# Nanobody Replacements at the Surface of Peptidyl-tRNA Hydrolase

The target is peptidyl-tRNA hydrolase from Methanohalobium, possibly one domain of it.

Target sequence: MFEKLKNFHNKFVPSTCNHQCRQVIVYCTQSYLSHEDYVDKIDHVAKASINKANEMDYDIWCCYCYQDTVLLMCNDFSEMDELYEKAVYGVGVPASFICNKNNNMIMMAIGPAKAQIIDNLVKNFDYF

Starting nanobody, the binder, numbered like the target in simple sequence order: QVQLQESGGGLVQAGGSLRLSCAASGNTDGIAFSGWYRQAPGKERELVAGISRSGKINYADSVKGRFTISRDNAKNTVYLQMNSLKPEDTAVYYCAVLQLVDRARFIPVWYWGQGTQVTVSS

Backbone model:
């Protein structure tokens, strides 16, 4: 009896989050921003993508993954456009972006969504 | 806080070459991207060439095949070799680095050099 209770306690001890859901923030280095502009824009784009996430992925991300967020770099505006198309129309994960005055995507948020899907989508991008 | 010192600009005839250098000092840990931007009078500052921490390189289309970016990590220095220069390359060239200074808030900061003039005469 006590051996089953010992094993039962081990089954109910939560492990650390294994990054089951993730958000990524992507910045295009073909553009640049001031520190204050960057802070404001990253918050806006991140919240817009969060608002599009399905509720289960959001709940896992927020409550069990400690809002796991990764900041990535994208080389140029065409890579930004391709990434957005793959995210939304390819694999169907939430995404939002902000453009500069010339309608180039300068910043994008993807997710929160299943980390395996996110990581495969961005596997060739550099992180900070 | 990172300080950047550019050198190597000047006046050169079309078809000539220049090599720009950018030495970084101060707290250089966490520099994720280093690059060269240029600004001609009346134009917006534009990326010329960049190199990421992992070594991924990007060039503006207008300089591909003529310019080469490189990095010496031991000296914290980034170089731009500019060959086959054209009058259209005339600009102030700025070294820039992007450093992640607040990982918990995902906030990077751009640091810029003072700029070095490159003038290409026809």
């Amino acid at each position: 009896m006590f051996e089953k209770l010992k094993n039962f306690h081990n089954k109910f001890v939560p492990s650390t989050c294994n990054h089951q859901c993730r958000q990524v923030i992507v910045y295009c280095t073909q553009s640049y921003l001031s520190h204050e502009d960057y802070v404001d824009k990253i918050d806006h784009v991140a919240k817009a993508s969060i608002n599009k996430a399905n509720e289960m992925d959001y709940d896992i991300w927020c409550c069990y993954c400690y809002q796991d967020t990764v900041l990535l770099m994208c080389n140029d505006f065409s890579e930004m456009d391709e990434l957005y198309e793959k995210a939304v129309y390819g694999v169907g994960v939430p995404a939002s972006f902000i453009c500069n005055k010339n309608n180039n995507m300068i910043m994008m948020a993807i997710g929160p969504a299943k980390a395996q899907i996110i990581d495969n989508l961005v596997k060739n991008f550099d992180y900070f | 806080q990172v300080q950047l010192q550019e050198s190597g600009g000047g006046l050169v005839q079309a078809g000539g070459s220049l090599r720009l250098s950018c030495a970084a000092s101060g707290n250089t840990d966490g520099i994720a991207f280093s690059g060269w931007y240029r600004q001609a009078p009346g134009k917006e500052r534009e990326l010329v060439a960049g190199i990421s921490r992992s070594g991924k390189i990007n060039y503006a289309d207008s300089v591909k095949g003529r310019f080469t970016i490189s990095r010496d990590n031991a000296k914290n220095t980034v170089y731009l070799q500019m060959n086959s220069l054209k009058p259209e390359d005339t600009a102030v060239y700025y070294c820039a680095v992007l450093q992640l200074v607040d990982r918990a808030r995902f906030i990077p900061v751009w640091y810029w050099g003072q700029g070095t003039q490159v003038t290409v005469s026809s």

Every structure below, and every rise, fall or tie in binding, is a computed estimate, not a measurement.

## CDR1 and the CDR3 side chains around F128 and Y27

Gain, loss or no change from A32P/L100F/W110R in the starting design?

Prediction: Loss, and a large one. The starting design remains the best design so far. In it, binder A32 (CDR1) touches target M73 and F128, L100 (CDR3) rests against F128, and W110 (CDR3) packs against Y27 and Y32 while hydrogen-bonding to Y27. The candidate has no reliably modelled placement on the target, so its new contacts cannot be read. One plausible factor is that R110 puts a positive charge where a large aromatic side chain was, but the three replacements are not separated.

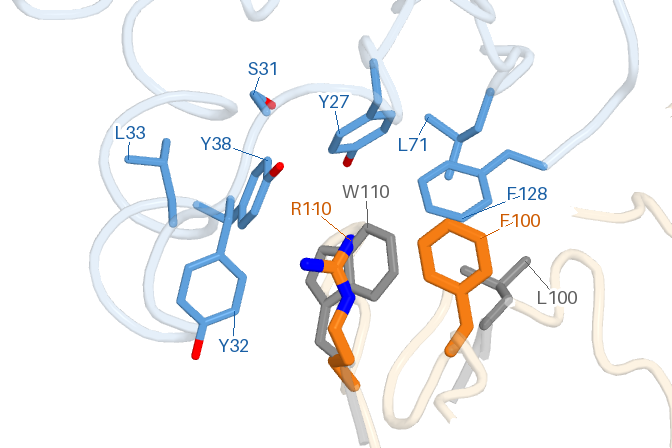
Close-up of L100F and W110R, with the old side chains in gray, the new ones in orange and target residues Y27, S31, Y32, L33, Y38, L71 and F128 in blue. Only one of the repeated predictions is pictured each time, with dashes for its possible hydrogen bonds; only those that persist from model to model count as bonds in the text.

## The CDR3 stretch facing T69, L71 and H35

After S34M/F106N/V109E, does the binder bind the target more or less avidly?

Prediction: More avidly, it seems, and by a wide margin. This candidate becomes the best design so far. Binder F106 (CDR3) packs against target T69; N106 instead hydrogen-bonds through its side chain to the backbone of T69, through its own backbone to Y38, and also packs against L71. At position 109, also in CDR3, valine only packs against H35, whereas glutamate packs there and hydrogen-bonds to it. Position 34 (CDR1) has no steady target contact with either residue. The added polar contacts probably help, though the gain belongs to the three replacements together.

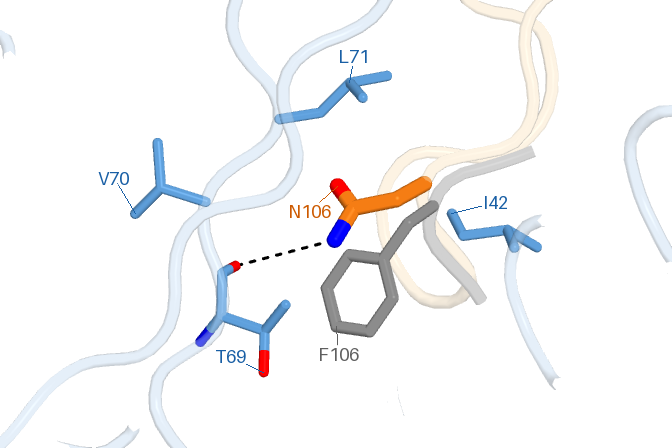
Close-up of F106N, with target residues I42, T69, V70 and L71.

Does E109N strengthen how the binder holds onto the target, compared with the best design so far?

Prediction: No, binding stays roughly where it was, and E109 is kept. The glutamate's hydrogen bond and packing against target H35 shrink to a marginal touch from N109. Elsewhere, N106 loses its backbone hydrogen bond to Y38 and F33 loses its contact with M73, while A32 gains one with M73. The near tie suggests that the bond between E109 and H35 is not essential in the model.

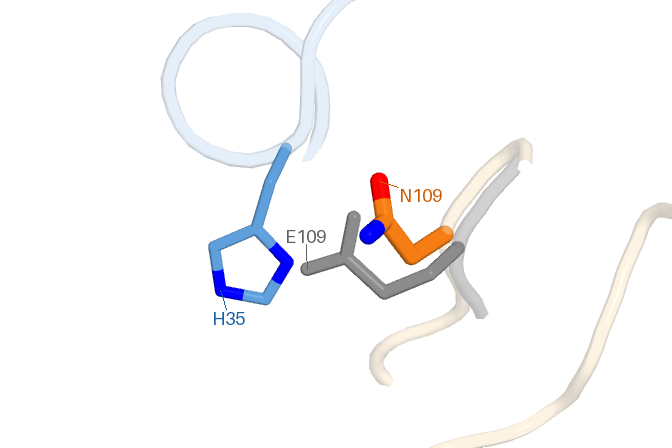
Close-up of E109N beside target residue H35.

How is the thermodynamic favourability of binding affected by M34S/N106P/E109V in the best design so far?

Prediction: It goes down, by a large amount, so the best design so far stands. P106 still packs against target L71 but makes neither of the hydrogen bonds that N106 makes, to T69 and Y38. V109 still packs against H35 without the glutamate's hydrogen bond, and position 34 again has no steady contact. New nonpolar contacts, such as I107 with I42, do not rescue the candidate. The lost polar contacts at 106 are a likely contributor, but three replacements are mixed here.

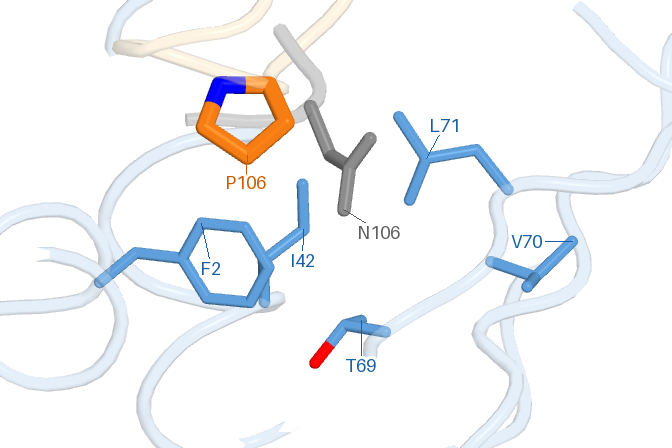
Close-up of N106P, with target residues F2, I42, T69, V70 and L71.

Is N106V, made alone in the best design so far, expected to increase the affinity of the binder for the target?

Prediction: No; a large decrease is expected, and N106 is retained. V106 keeps the packing against target L71 but loses the side-chain hydrogen bond to the backbone of T69 and the backbone hydrogen bond to Y38. W110 picks up contacts with Y38, including a hydrogen bond, yet the candidate still falls far behind. Because valine's side chain cannot hydrogen-bond, the loss of the T69 bond is a reasonable explanation.

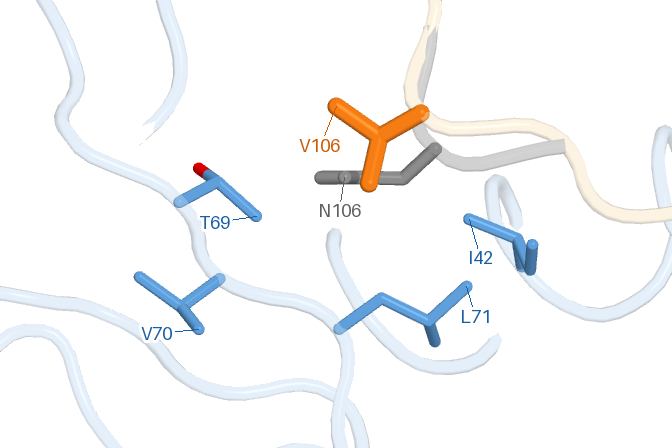
Close-up of N106V, with target residues I42, T69, V70 and L71.

## From the CDR1–CDR2 side across to CDR3

Gain, loss or no change from F33Y/R53P/N58M in the best design so far?

Prediction: Loss, of moderate size, so none of the three is carried forward. Y33 (CDR1) keeps the contacts of F33 with target T29 and M73. In CDR2, R53 gives up a side-chain hydrogen bond to the backbone of F128, and P53 packs against M73 and D126 instead. N58 gives up both its hydrogen bond to the backbone of N75 and its packing there, while M58 packs against Q30. Exchanging polar contacts for nonpolar ones may be costly here, but which replacement matters most is unresolved.

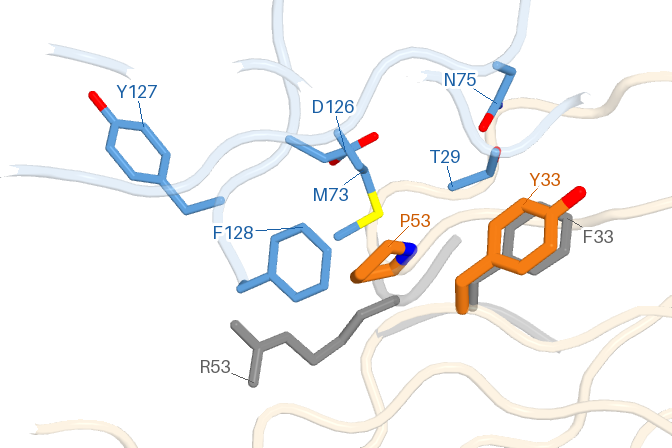
Close-up of F33Y and R53P, with target residues T29, M73, N75, D126, Y127 and F128.

After A104F, does the binder bind the target more or less avidly than the best design so far?

Prediction: Less avidly, it seems, and A104 stays. Neither alanine nor phenylalanine at this CDR3 position has a steady target contact. The changes appear nearby: N106 loses its hydrogen bonds to T69 and Y38, although its backbone gains one to Y27, and L98 no longer packs against Y27. The much larger side chain may disturb the neighbouring CDR3 contacts.

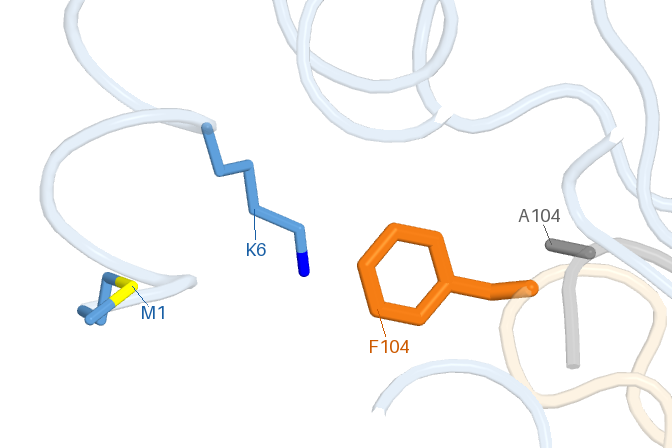
Close-up of A104F, with target residues M1 and K6.

Does F33I/L100V/N106T strengthen how the binder holds onto the target, relative to the best design so far?

Prediction: No, binding gets much weaker, and the best design so far is unchanged. I33 keeps the packing of F33 against target T29 and M73, and V100 still packs against F128, as L100 does. T106 differs more: the hydrogen bonds to T69 and Y38 and the packing against L71 all disappear, leaving a marginal touch on F2. Losing the contacts of N106 is the clearest visible change, though the candidate does not isolate its effect.

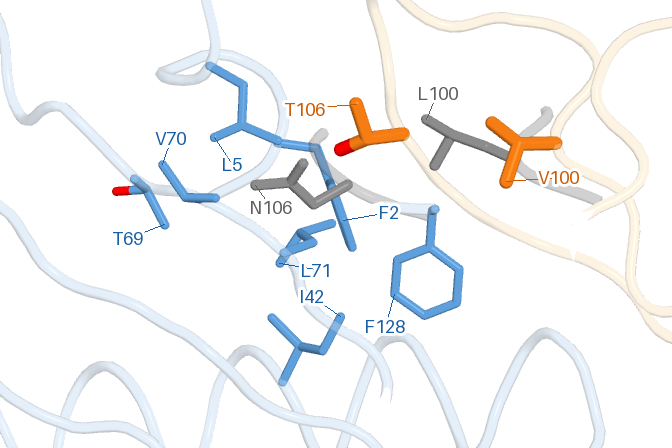
Close-up of L100V and N106T, with target residues F2, L5, I42, T69, V70, L71 and F128.

How is the thermodynamic favourability of binding affected by N58D in the best design so far?

Prediction: It is essentially unaffected, and N58 is kept. In CDR2, the asparagine packs against target N75 and hydrogen-bonds to its backbone. D58 still packs against N75 but hydrogen-bonds to Q30 instead. One polar contact seems to stand in for another, which would fit the near tie.

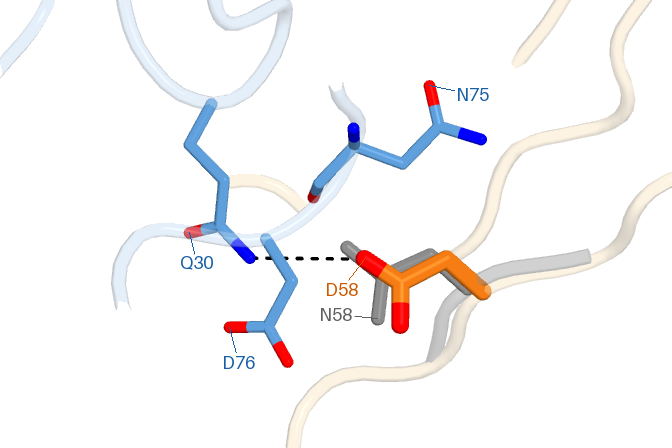
Close-up of N58D, with target residues Q30, N75 and D76.

## The tryptophan site at 110 and its surroundings

Is W110L, made alone in the best design so far, expected to increase the affinity of the binder for the target?

Prediction: No; a large decrease is expected, so W110 remains. The tryptophan packs against target Y27 and Y32 and hydrogen-bonds to Y27. L110 only grazes L33 and H35, and N106 also loses its backbone hydrogen bond to Y38. Leucine is smaller, is not aromatic and has no side-chain hydrogen bond to offer, which probably explains much of the loss.

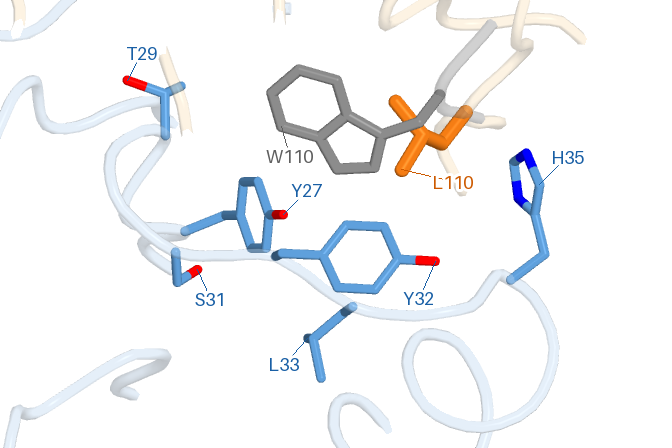
Close-up of W110L, with target residues Y27, T29, S31, Y32, L33 and H35.

Gain, loss or no change from S52Y/S54T/R103N in the best design so far?

Prediction: Loss, of moderate size, and the original three residues stay. In CDR2, S52 has a hydrogen bond to target D126; Y52 replaces it with hydrogen bonds to T29, N75 and the backbone of C74, plus packing against T29, M73, N75 and D126. T54 keeps the hydrogen bond of S54 to D126. In CDR3, R103 makes only slight contact with F128, and N103 only slight contact with M1. The added contacts of Y52 do not explain a loss. L98 stops packing against Y27 and N106 loses its backbone bond to Y38, but the cause remains open.

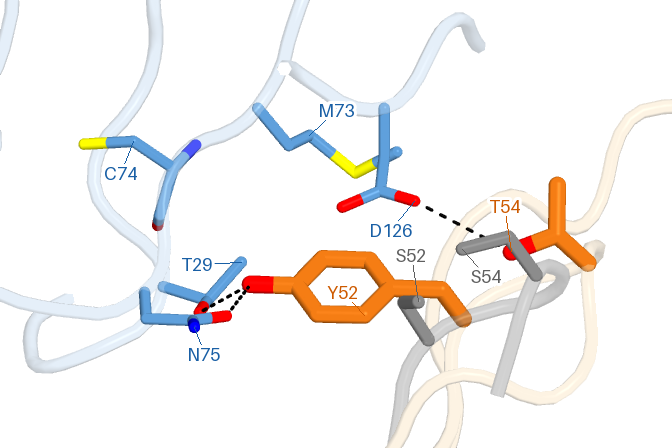
Close-up of S52Y and S54T, with target residues T29, M73, C74, N75 and D126.

After L98A/P108I/W110Q, does the binder bind the target more or less avidly than the best design so far?

Prediction: Far less avidly, it seems, and nothing is carried forward. All three positions are in CDR3. A98 barely reaches target F128, where L98 packs against both F128 and Y27. I108 keeps the contacts of P108 with Y38, L71 and F128. Q110 loses the tryptophan's contacts with Y27 and Y32, and the whole binder shifts on the target. Less nonpolar and aromatic contact is a plausible reason, but the replacements cannot be ranked against one another.

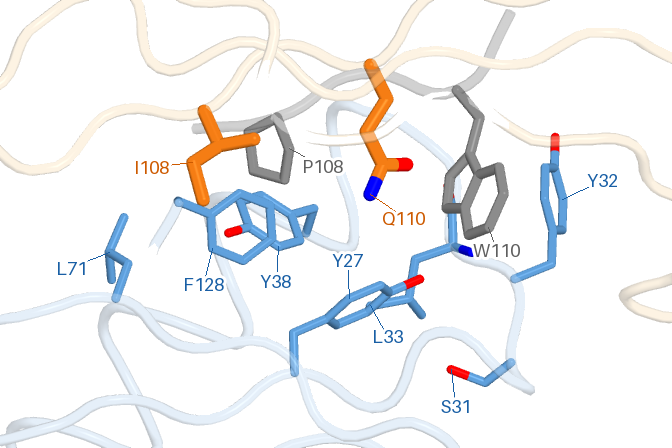
Close-up of P108I and W110Q, with target residues Y27, S31, Y32, L33, Y38, L71 and F128.

Does A104G strengthen how the binder holds onto the target, compared with the best design so far?

Prediction: No, binding gets weaker, and A104 is kept. This CDR3 position has no steady target contact before or after. N106 loses its backbone hydrogen bond to Y38, and F33 loses its packing against M73 while A32 gains contact there. These modest changes do not clearly explain the loss; glycine's greater flexibility is one possibility.

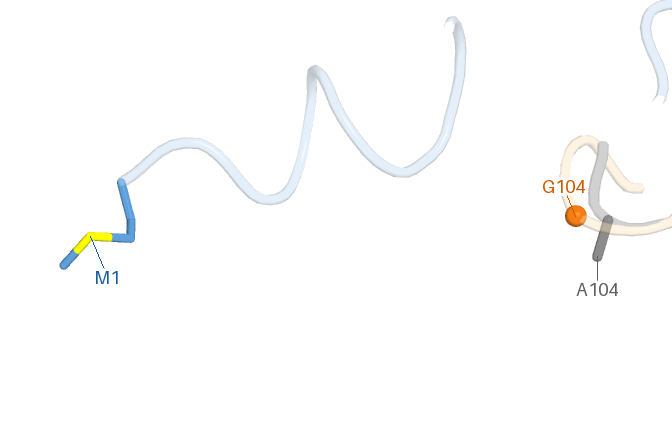
Close-up of A104G beside target residue M1.

How is the thermodynamic favourability of binding affected by R53G/P108Y/W110G in the best design so far?

Prediction: It goes down sharply, leaving the best design so far in place. Before the change, R53 hydrogen-bonds to the backbone of target F128, P108 packs against Y38, L71 and F128, and W110 packs against Y27 and Y32 and hydrogen-bonds to Y27. The model cannot settle the candidate on the target, so no new contacts can be trusted. Glycine has no side chain with which to replace the tryptophan's contacts, a likely but unisolated part of the problem.

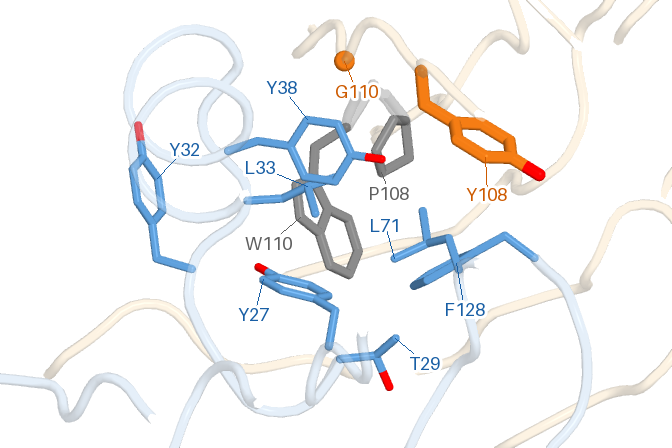
Close-up of P108Y and W110G, with target residues Y27, T29, Y32, L33, Y38, L71 and F128.

## Position 108, its aromatic neighbours and the CDR2 serine

Is P108V, made alone in the best design so far, expected to increase the affinity of the binder for the target?

Prediction: Yes, a clear increase is expected, and this candidate becomes the best design so far. P108 (CDR3) packs against target Y38, L71 and F128. V108 keeps Y38 and F128 but exchanges L71 for Y27. Both residues are nonpolar and suit these surroundings, so the contact exchange alone does not fully explain valine's advantage.

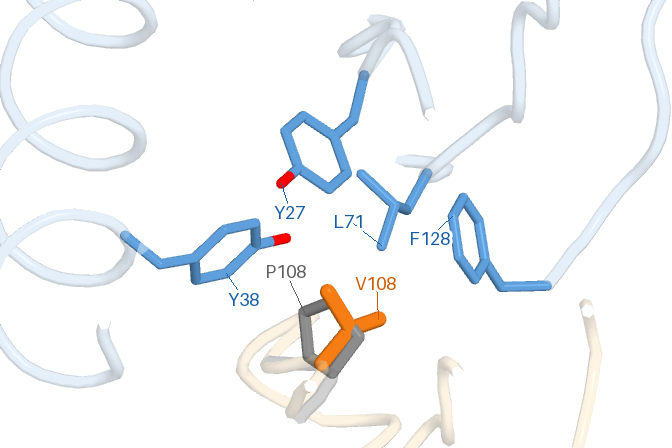
Close-up of P108V, with target residues Y27, Y38, L71 and F128.

Gain, loss or no change from W110F in the best design so far, which now carries V108?

Prediction: Loss, of moderate size, and W110 stays. In this design the tryptophan packs against target Y27, T29, Y32 and L33 and hydrogen-bonds to Y27. F110 keeps only the packing against Y27 and Y32, and V108 loses its contact with Y27. Phenylalanine is aromatic but smaller, and its side chain cannot form the hydrogen bond, which probably accounts for the loss.

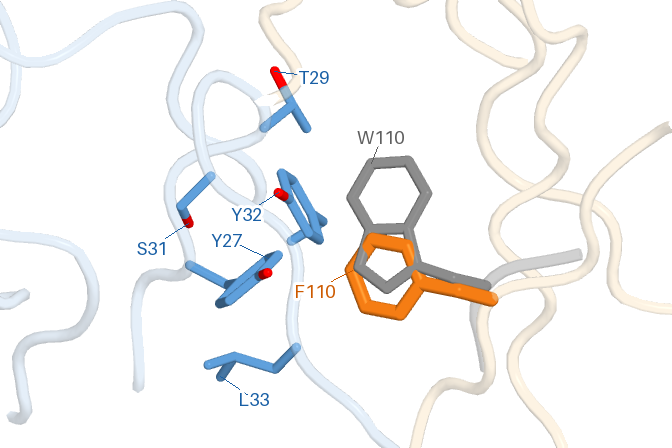
Close-up of W110F, with target residues Y27, T29, S31, Y32 and L33.

After S54V, does the binder bind the target more or less avidly than the best design so far?

Prediction: Apparently neither; binding looks about the same, and S54 is kept. The serine, in CDR2, hydrogen-bonds to target D126. V54 barely meets that residue, and nearby S52 loses its own hydrogen bond to D126. The near tie suggests that these two bonds add little overall in the model.

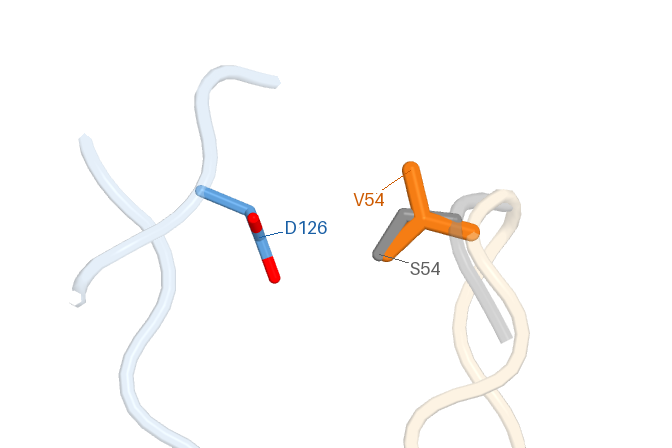
Close-up of S54V beside target residue D126.

Does N58Q/V108I/W110L strengthen how the binder holds onto the target, relative to the best design so far?

Prediction: No, binding gets much weaker, and all three original residues remain. Q58 keeps the contacts of N58 with target N75 and adds a hydrogen bond to T29. I108 packs against Y38, I42, L71 and F128, but not Y27. L110 touches L33, S34 and Y38, losing the tryptophan's packing and hydrogen bond at Y27. That loss is a likely contributor, since leucine cannot replace the tryptophan's aromatic and polar contacts, but the effects of Q58 and I108 remain unseparated.

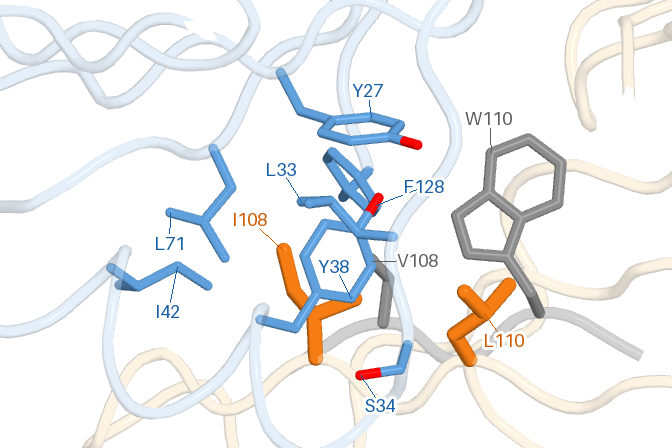
Close-up of V108I and W110L, with target residues Y27, L33, S34, Y38, I42, L71 and F128.

The overall best is therefore the candidate reached with P108V. It differs from the starting design by S34M/F106N/P108V/V109E and is predicted to bind far better.

Final nanobody: QVQLQESGGGLVQAGGSLRLSCAASGNTDGIAFMGWYRQAPGKERELVAGISRSGKINYADSVKGRFTISRDNAKNTVYLQMNSLKPEDTAVYYCAVLQLVDRARNIVEWYWGQGTQVTVSS

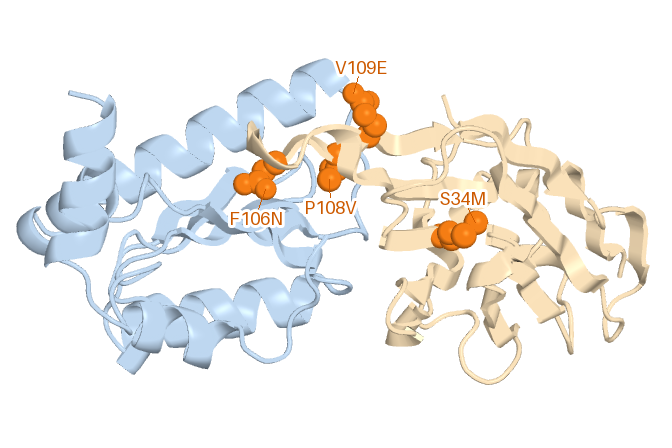
The whole final complex, with the target in pale blue, the binder in pale orange and the side chains that differ from the start shown as orange spheres.

## What this target wants from a binder

The predictions most firmly favor tryptophan at binder position 110, beside target Y27, T29, Y32 and L33. Leucine alone is much worse and phenylalanine alone is worse, so the site appears to want a large aromatic side chain that can also hydrogen-bond. Arginine, glutamine and glycine appear only in poor combinations.

At 106, they favor asparagine, whose side chain reaches the backbone of T69. Valine alone is much worse; proline and threonine also fare badly, but only alongside other replacements. At 108, a compact nonpolar residue facing Y38 and F128 is favored, with valine better than proline. Isoleucine and tyrosine are never tested there without a change at 110, so they remain undecided.

Position 104 favors alanine, since both a much larger side chain and none at all weaken predicted binding, despite the lack of steady target contact. Position 109 tolerates glutamate or asparagine near H35, 58 tolerates asparagine or aspartate near N75, and 54 tolerates serine or valine near D126.

L98 and L100 offer nonpolar contact to F128, and R53 a hydrogen bond to its backbone, but their individual worth is untested. The safest course the predictions suggest is to protect W110 and N106 first, avoid changing the size of residue 104, and not assume that more contacts mean better binding: Y52 gains several in a candidate that still does worse.